Mutating a minibinder against a Sphingomonadales pyrophosphokinase

Our target is 2-amino-4-hydroxy-6-hydroxymethyldihydropteridine pyrophosphokinase from Sphingomonadales, or possibly one domain of it: MPHPHHGRPAHVVRAALIALDLCTLPVTAAAPIMASAPVGPSRRRYANCAALIETTLCPDALLDRLHAIEASFGRNRLGQRWRARTLDLDIILWSGGIHRTRRLTIPHPAYAGRDFVLGPALRIAPHWRDPKTCLCVKHAHARLTRRARLPKAPPPHA

We start from this 79-residue minibinder: NNIFILYPNSGGSRSMNRNKERKELIEEAIKELKKAKKSGKKIDKELFLAIIDAGMKQFPDDKEVQKLLKKFRKEVLSV

Let's look at the site. The binder's N-terminal strand lies between two target strands, making backbone hydrogen bonds with A47 to I53 on one side and D88 to S95 on the other. The binder's helices cover the target helix running from H11 to L22 and reach toward the target's F73, R77 and R85.

Every structure and outcome here is computed, and nothing has been measured. We compare each design with the baseline, the best one so far. Mutations are always in the binder.

Design 1. We begin with R18E+R22Q, both in the binder's first helix. R18 rests against target P26, and R22 forms a salt bridge with target D21. The pair comes out far behind in the prediction, and the binder can no longer be placed reliably. Losing the salt bridge while adding an acid near that aspartate could be the cause, though we cannot separate the two mutations.

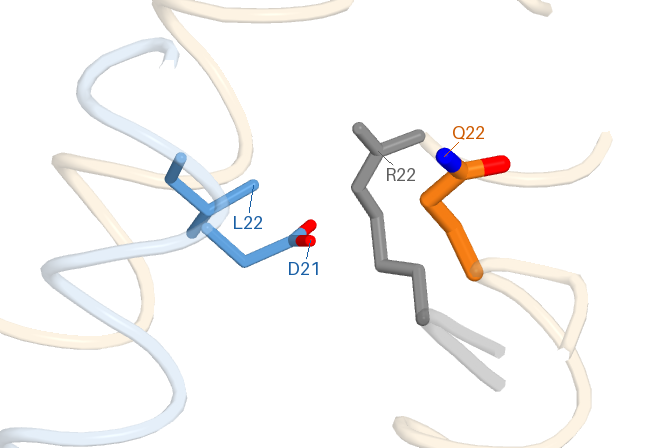
R22Q near target D21 and L22, overlaid on the baseline pose, with the old side chain gray, the new one orange and target residues blue. In every panel, a dashed line is a polar contact in that particular model; the text counts only contacts that most of the models share.

Design 2. Next is G12F+L47F. G12 sits in a loop without a stable partner, while L47, in the second helix, nestles among target V12, A15, F73 and R85. The prediction puts this design far behind, with no dependable binding mode. A ring may be too bulky for the leucine's niche, or the loop may need the flexibility of glycine.

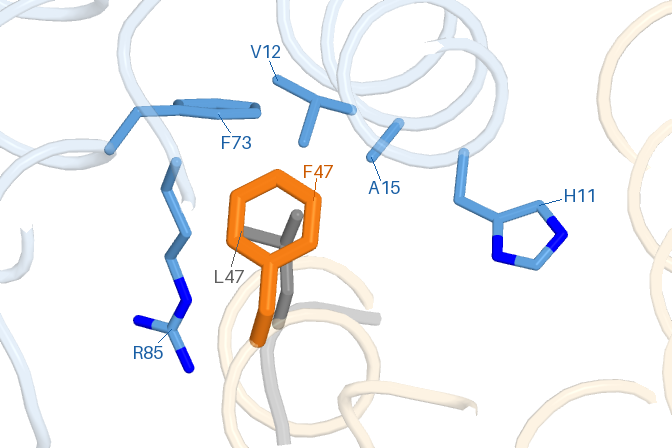
L47F overlaid on the baseline pose, among target H11, V12, A15, F73 and R85.

Design 3. Now take I3L+R14S. In the strand, I3 contacts target V13, A16, L17 and L89, and the binder's loop residue R14 leans on target T56. The result is level with the baseline, which stays. L3 trades target V13 for C49 and A50 and keeps its backbone bonds, while S14 loses touch with the target. A similar hydrophobic side chain seems to fill the same space, and the T56 contact appears dispensable.

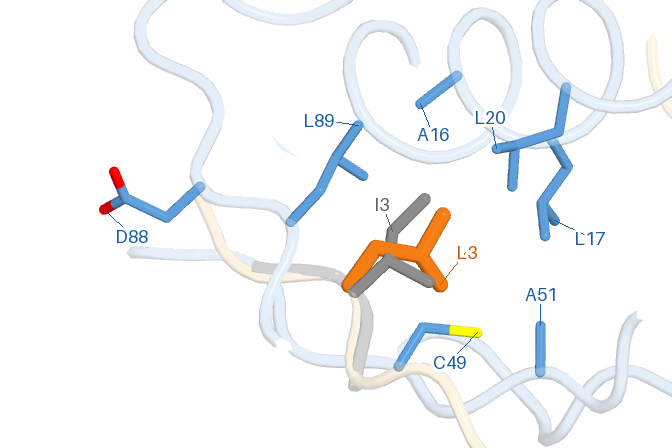
I3L with target A16, L17, C49 and L89 around it.

Design 4. Here we combine E21P+D44W. E21, in the first helix, only grazes target V27, and the loop residue D44 makes a salt bridge with target R85. This one falls far behind in the prediction. The binder adopts a different pose, in which neither new residue holds a contact. Proline may disrupt the helix, and tryptophan cannot replace the charge pair, so either could be responsible.

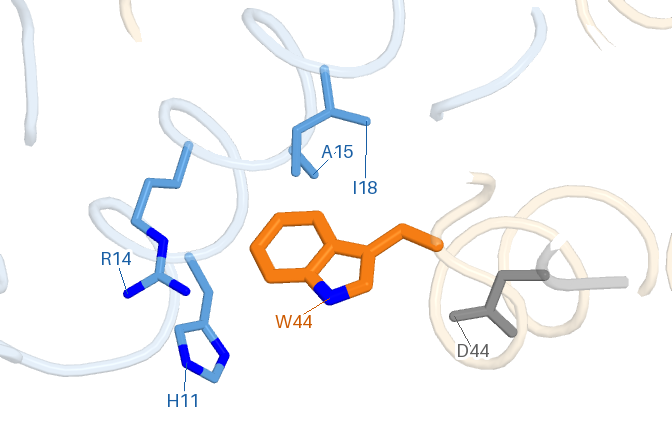
D44W near target H11, R14, A15 and I18, with the earlier binder overlaid on the new pose.

Design 5. G55E changes a glycine in the second helix that just brushes target L22. It comes out far behind, and the prediction settles on no trustworthy complex. Probably the helix passes too close to the target here to admit a long side chain, especially a charged one beside a leucine.

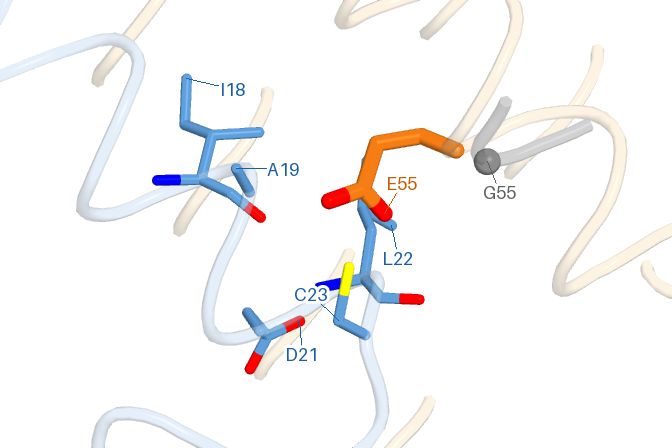
G55E overlaid on the baseline pose, beside target I18, A19, D21 and L22.

Design 6. With E46Q, we remove the charge from a second-helix residue that lies against target R77 and forms a salt bridge with it. The prediction hardly moves, and we keep the baseline. Q46 retains only a faint contact with target R85. The bridge apparently adds little, as is common for charge pairs that water can reach.

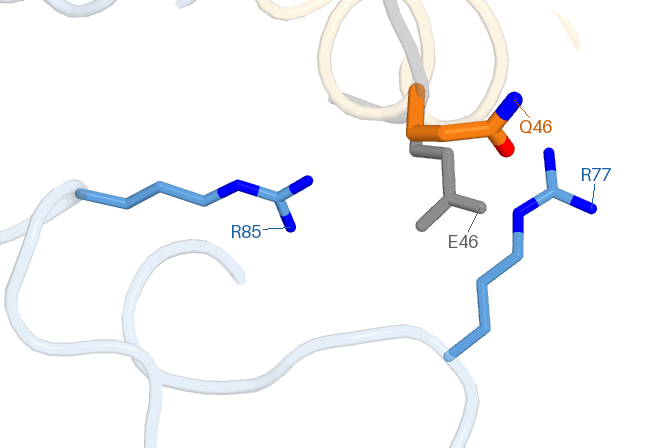
E46Q alongside target R77 and R85.

Design 7. F48N replaces a second-helix ring that lies on target H11 and A15. The design lands far behind in the prediction. N48 has no lasting contact, and the binder's first helix loosens too: L25, I26 and A29 lose target V27, I18 and R14, respectively. That suggests the ring helps seat both helices, which a small polar side chain cannot do.

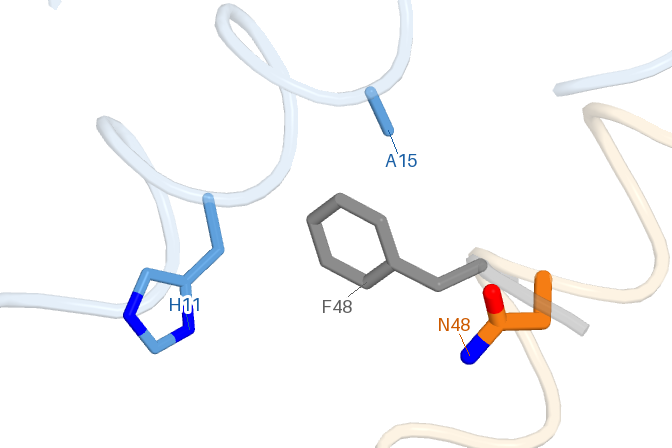
F48N next to target H11 and A15.

Design 8. F48L puts a leucine in place of that same ring over target H11 and A15. It comes out far behind the baseline. L48 reaches H11 but not A15, and added contacts from binder I3 to target L87 and binder E32 to target R14 do not compensate. Hydrophobicity alone seems insufficient here, and the size or flat shape of phenylalanine probably matters.

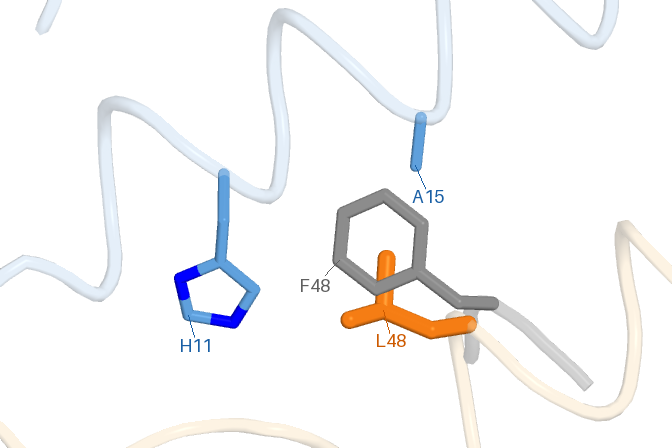
F48L with target H11 and A15.

Design 9. F48L+G55R alters both the ring on target H11 and A15 and the glycine near target L22. The prediction leaves it far behind, without a credible placement. F48L was already costly alone, so we cannot isolate the arginine's share. Still, both designs with a long, charged residue at 55 lose a defined pose, which fits a shortage of room.

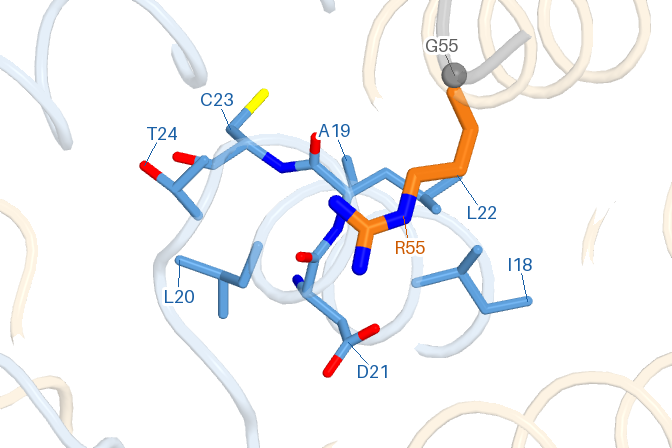
G55R overlaid on the baseline pose, facing the target stretch from I18 to T24.

Design 10. K35Y swaps a lysine in the first helix that touches target H6. The prediction is essentially unchanged, so the baseline stands. Y35 finds no regular partner, while binder E32 gains some packing against target R14. The H6 contact looks peripheral.

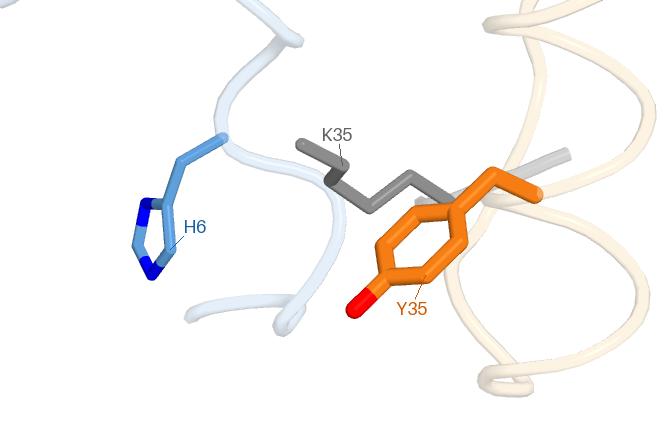
K35Y near target H6.

Design 11. Consider P8S+E21M. P8, late in the strand, sits against target W128, and E21 skims target V27. This design comes out ahead in the prediction, and both mutations enter the baseline. S8 makes backbone hydrogen bonds with target I53 and T55, and M21 lies against target T28 and A29. Elsewhere, binder Y7 gains a hydrogen bond to the backbone of target L57, binder I5 shifts from target D90 to L66, and binder N2 from target N48 to D90. Serine has the backbone NH that proline lacks, which may extend the strand pairing, while methionine offers a flexible nonpolar surface. Either or both could explain the gain.

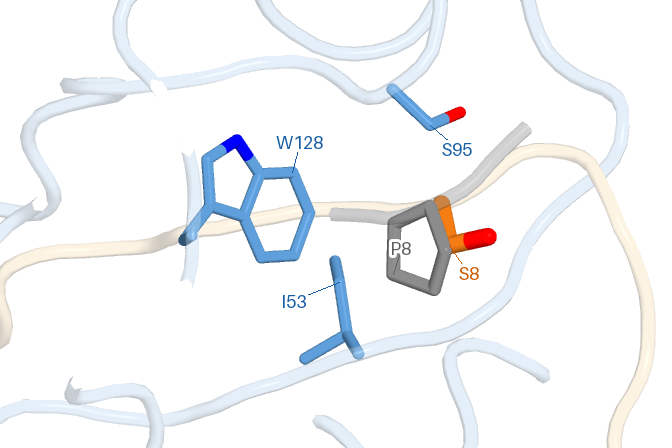
P8S with target I53, S95 and W128.

Design 12. F4V shrinks a strand residue that contacts target N48, A50, I92, F116 and V117. It finishes about even with the new baseline and is not kept. V4 gives up N48 and F116 but retains the other contacts and its backbone bonds to target C49 and A51. Valine suits strands, and small gains at the binder's first three residues may offset the lost ring.

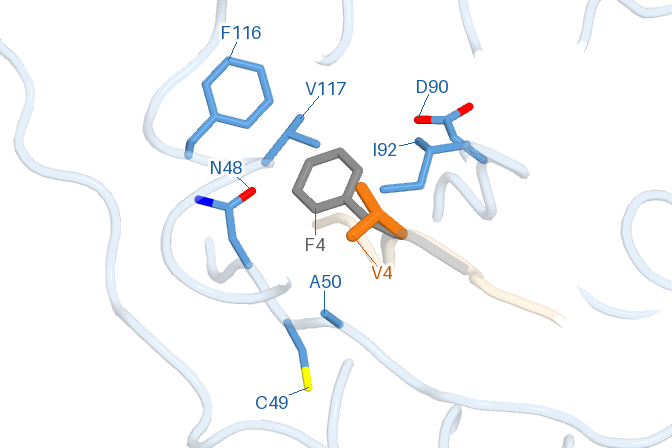
F4V among target N48, A50, I92, F116 and V117.

Design 13. Next door, I5L changes a residue that touches target I53 and L66 and pairs through its backbone with target D90 and I92. The prediction calls it a draw, and isoleucine stays. L5 preserves all those contacts, although binder I51 loses target I18. This spot seems to accept either branching pattern.

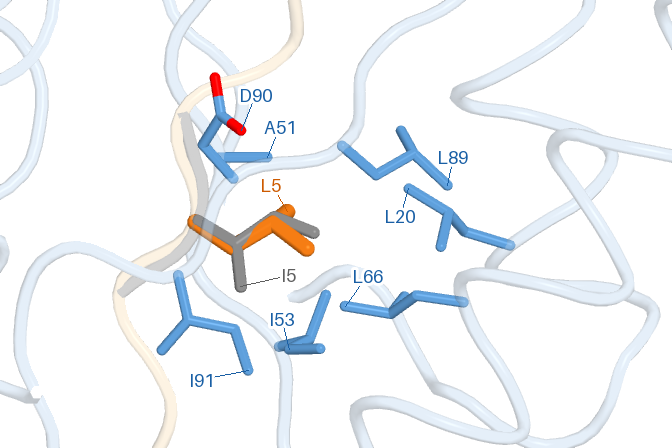
I5L with target I53, L66, D90 and I91.

Design 14. L69R takes us to the third helix, where the leucine meets target L22. The design drops far behind in the prediction, and the binder's position becomes uncertain. Arginine probably brings charge into a hydrophobic contact, and it might also disturb the packing of the binder's own helices.

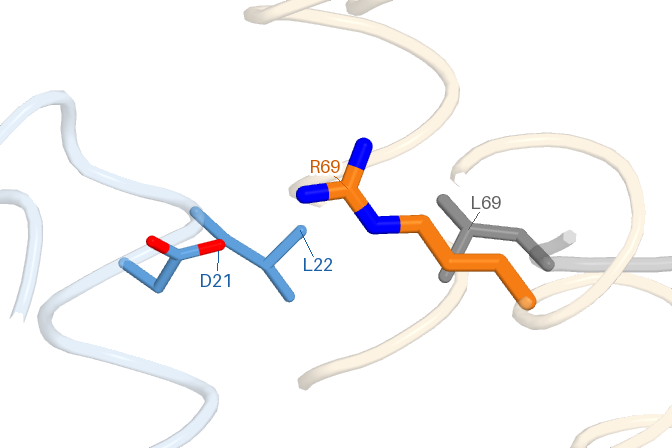
L69R overlaid on the baseline pose, near target D21 and L22.

Design 15. Now for N1Y+K41Q. N1 touches target P9 and hydrogen-bonds to the backbone of target A47, T86 and D88, whereas K41, in a loop, has no consistent contact. The pair comes out behind in the prediction. Y1 keeps P9 and D88 and adds target V12, but loses the bonds to A47 and T86. Q41 gains a bond to the backbone of target G7. The missing asparagine bonds are a plausible cause, though neither mutation is tested alone.

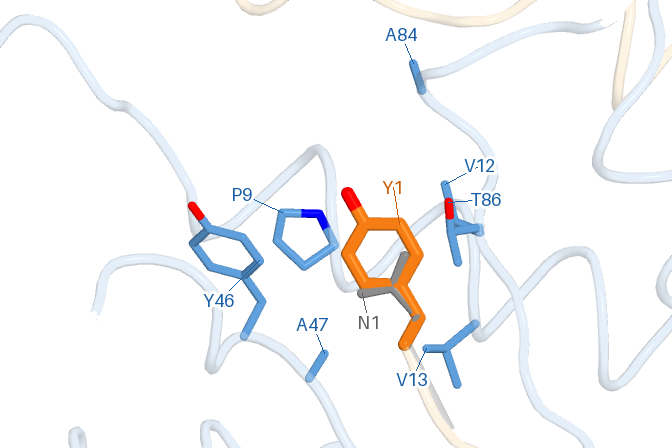
N1Y among target P9, V12, A47 and T86.

Design 16. In N9P+L47A, the asparagine ends the strand with hydrogen bonds to target T55, L57, W94 and S95, and the leucine fills the niche by target V12, A15, F73 and R85. The prediction places this design behind the baseline. Both new residues make only glancing contacts, and binder Y7 and E46 lose their packing with target P59 and R77, respectively. Proline cannot donate hydrogen bonds and alanine likely leaves a gap, so both may contribute.

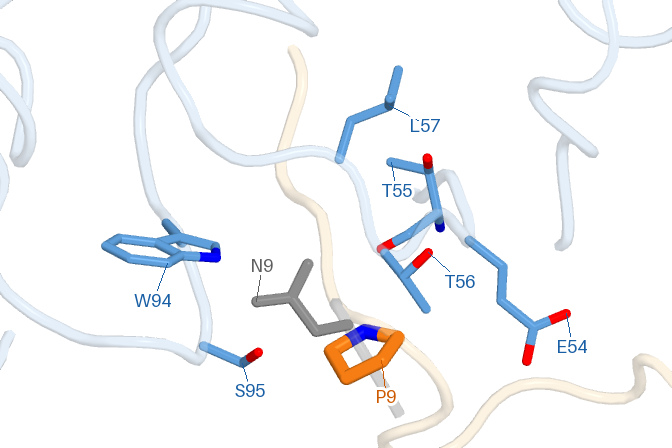
N9P beside target T55, L57, W94 and S95.

Design 17. E46M returns to the glutamate, which in this baseline forms salt bridges with both target R77 and R85. The design comes out neither ahead nor behind, and we leave it aside. M46 still lies against R77, without either bridge. Together with E46Q, this suggests that the charge here is optional.

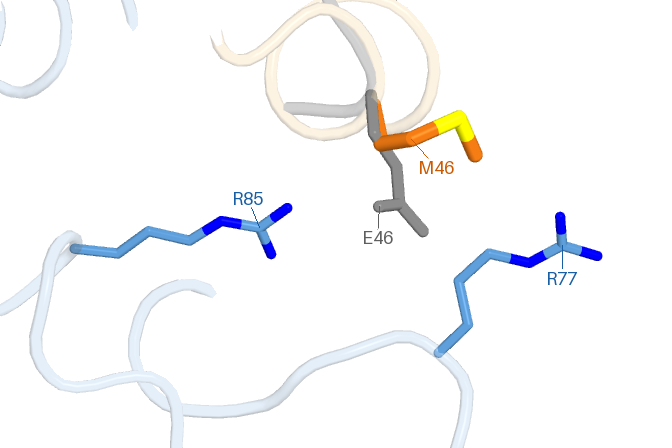
E46M with target R77 and R85.

Design 18. R18A trims the first-helix arginine that rests on target P26. It comes out ahead in the prediction and becomes the baseline. A18 only lightly touches target P26, V27 and T28, while binder R14 gains a salt bridge with target D21. Removing a bulky, charged neighbor may let R14 reach that aspartate, and alanine also favors a helix. So the first design probably did not suffer simply from losing this arginine.

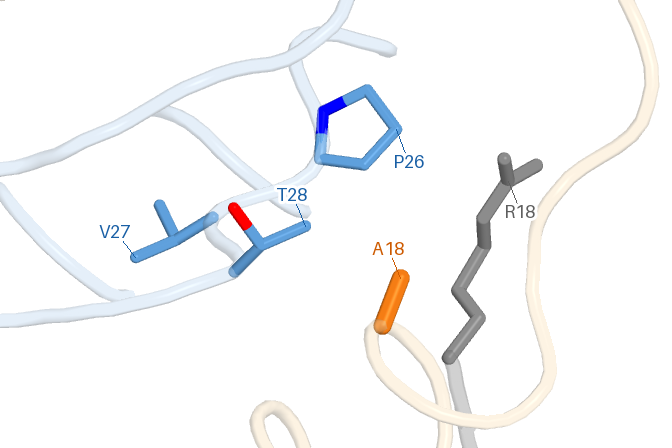
R18A near target P26, V27 and T28.

Design 19. We try I3L alone, at the strand position that contacts target V13, A16, L17 and L89. The prediction shows a tie, so the baseline holds. L3 again exchanges V13 for target C49 and A50, with its backbone bonds intact and some reshuffling at binder N2 and I5. The two side chains appear interchangeable here.

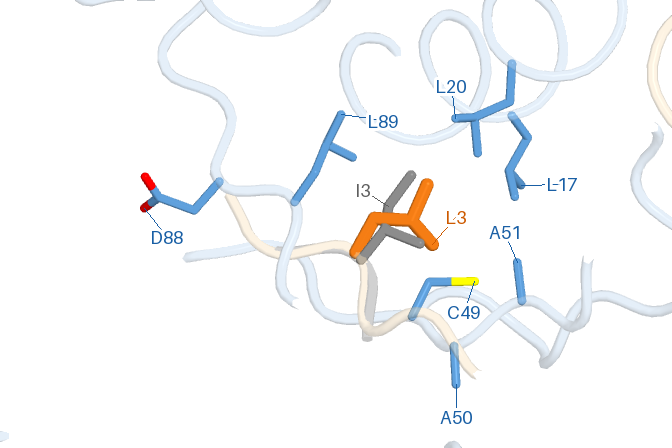
I3L surrounded by target L17, C49, A50 and L89.

The best overall is design 18, which carries P8S+R18A+E21M. It comes out far ahead of the start in the prediction, with a confidently modelled interface. Here is its sequence: NNIFILYSNSGGSRSMNANKMRKELIEEAIKELKKAKKSGKKIDKELFLAIIDAGMKQFPDDKEVQKLLKKFRKEVLSV

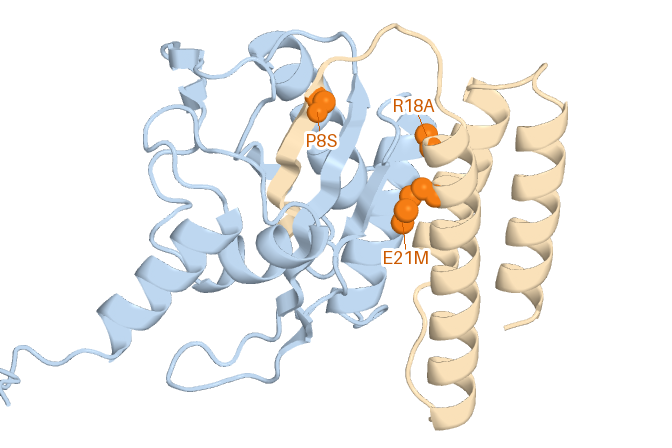
The whole final complex, with the target pale blue, the binder pale orange and the side chains that differ from the start as orange spheres.

So what does this target want from a binder? The predictions favor a strand that pairs with the target on both sides, with hydrophobic side chains at binder positions 3 to 5 and Y7 lying against target P59, L62 and W94. There is some freedom here: isoleucine or leucine at 3 and 5, phenylalanine or valine at 4. The hydrogen-bonding asparagines at 1 and 9 look worth keeping, and serine at 8 with methionine at 21 is favored, though all this rests on paired mutations.

Along the target helix from H11 to L22, the predictions favor a close hydrophobic fit: phenylalanine at binder position 48, glycine at 55, leucine at 69 and, less certainly, leucine at 47. Alanine is preferred to arginine at 18, with binder R14 and R22 both pairing with target D21, while the charges at 35 and 46 seem expendable. The predictions argue against shrinking F48, against long charged side chains at 55 or 69 facing target L22, and, more tentatively, against proline in the strand or the first helix.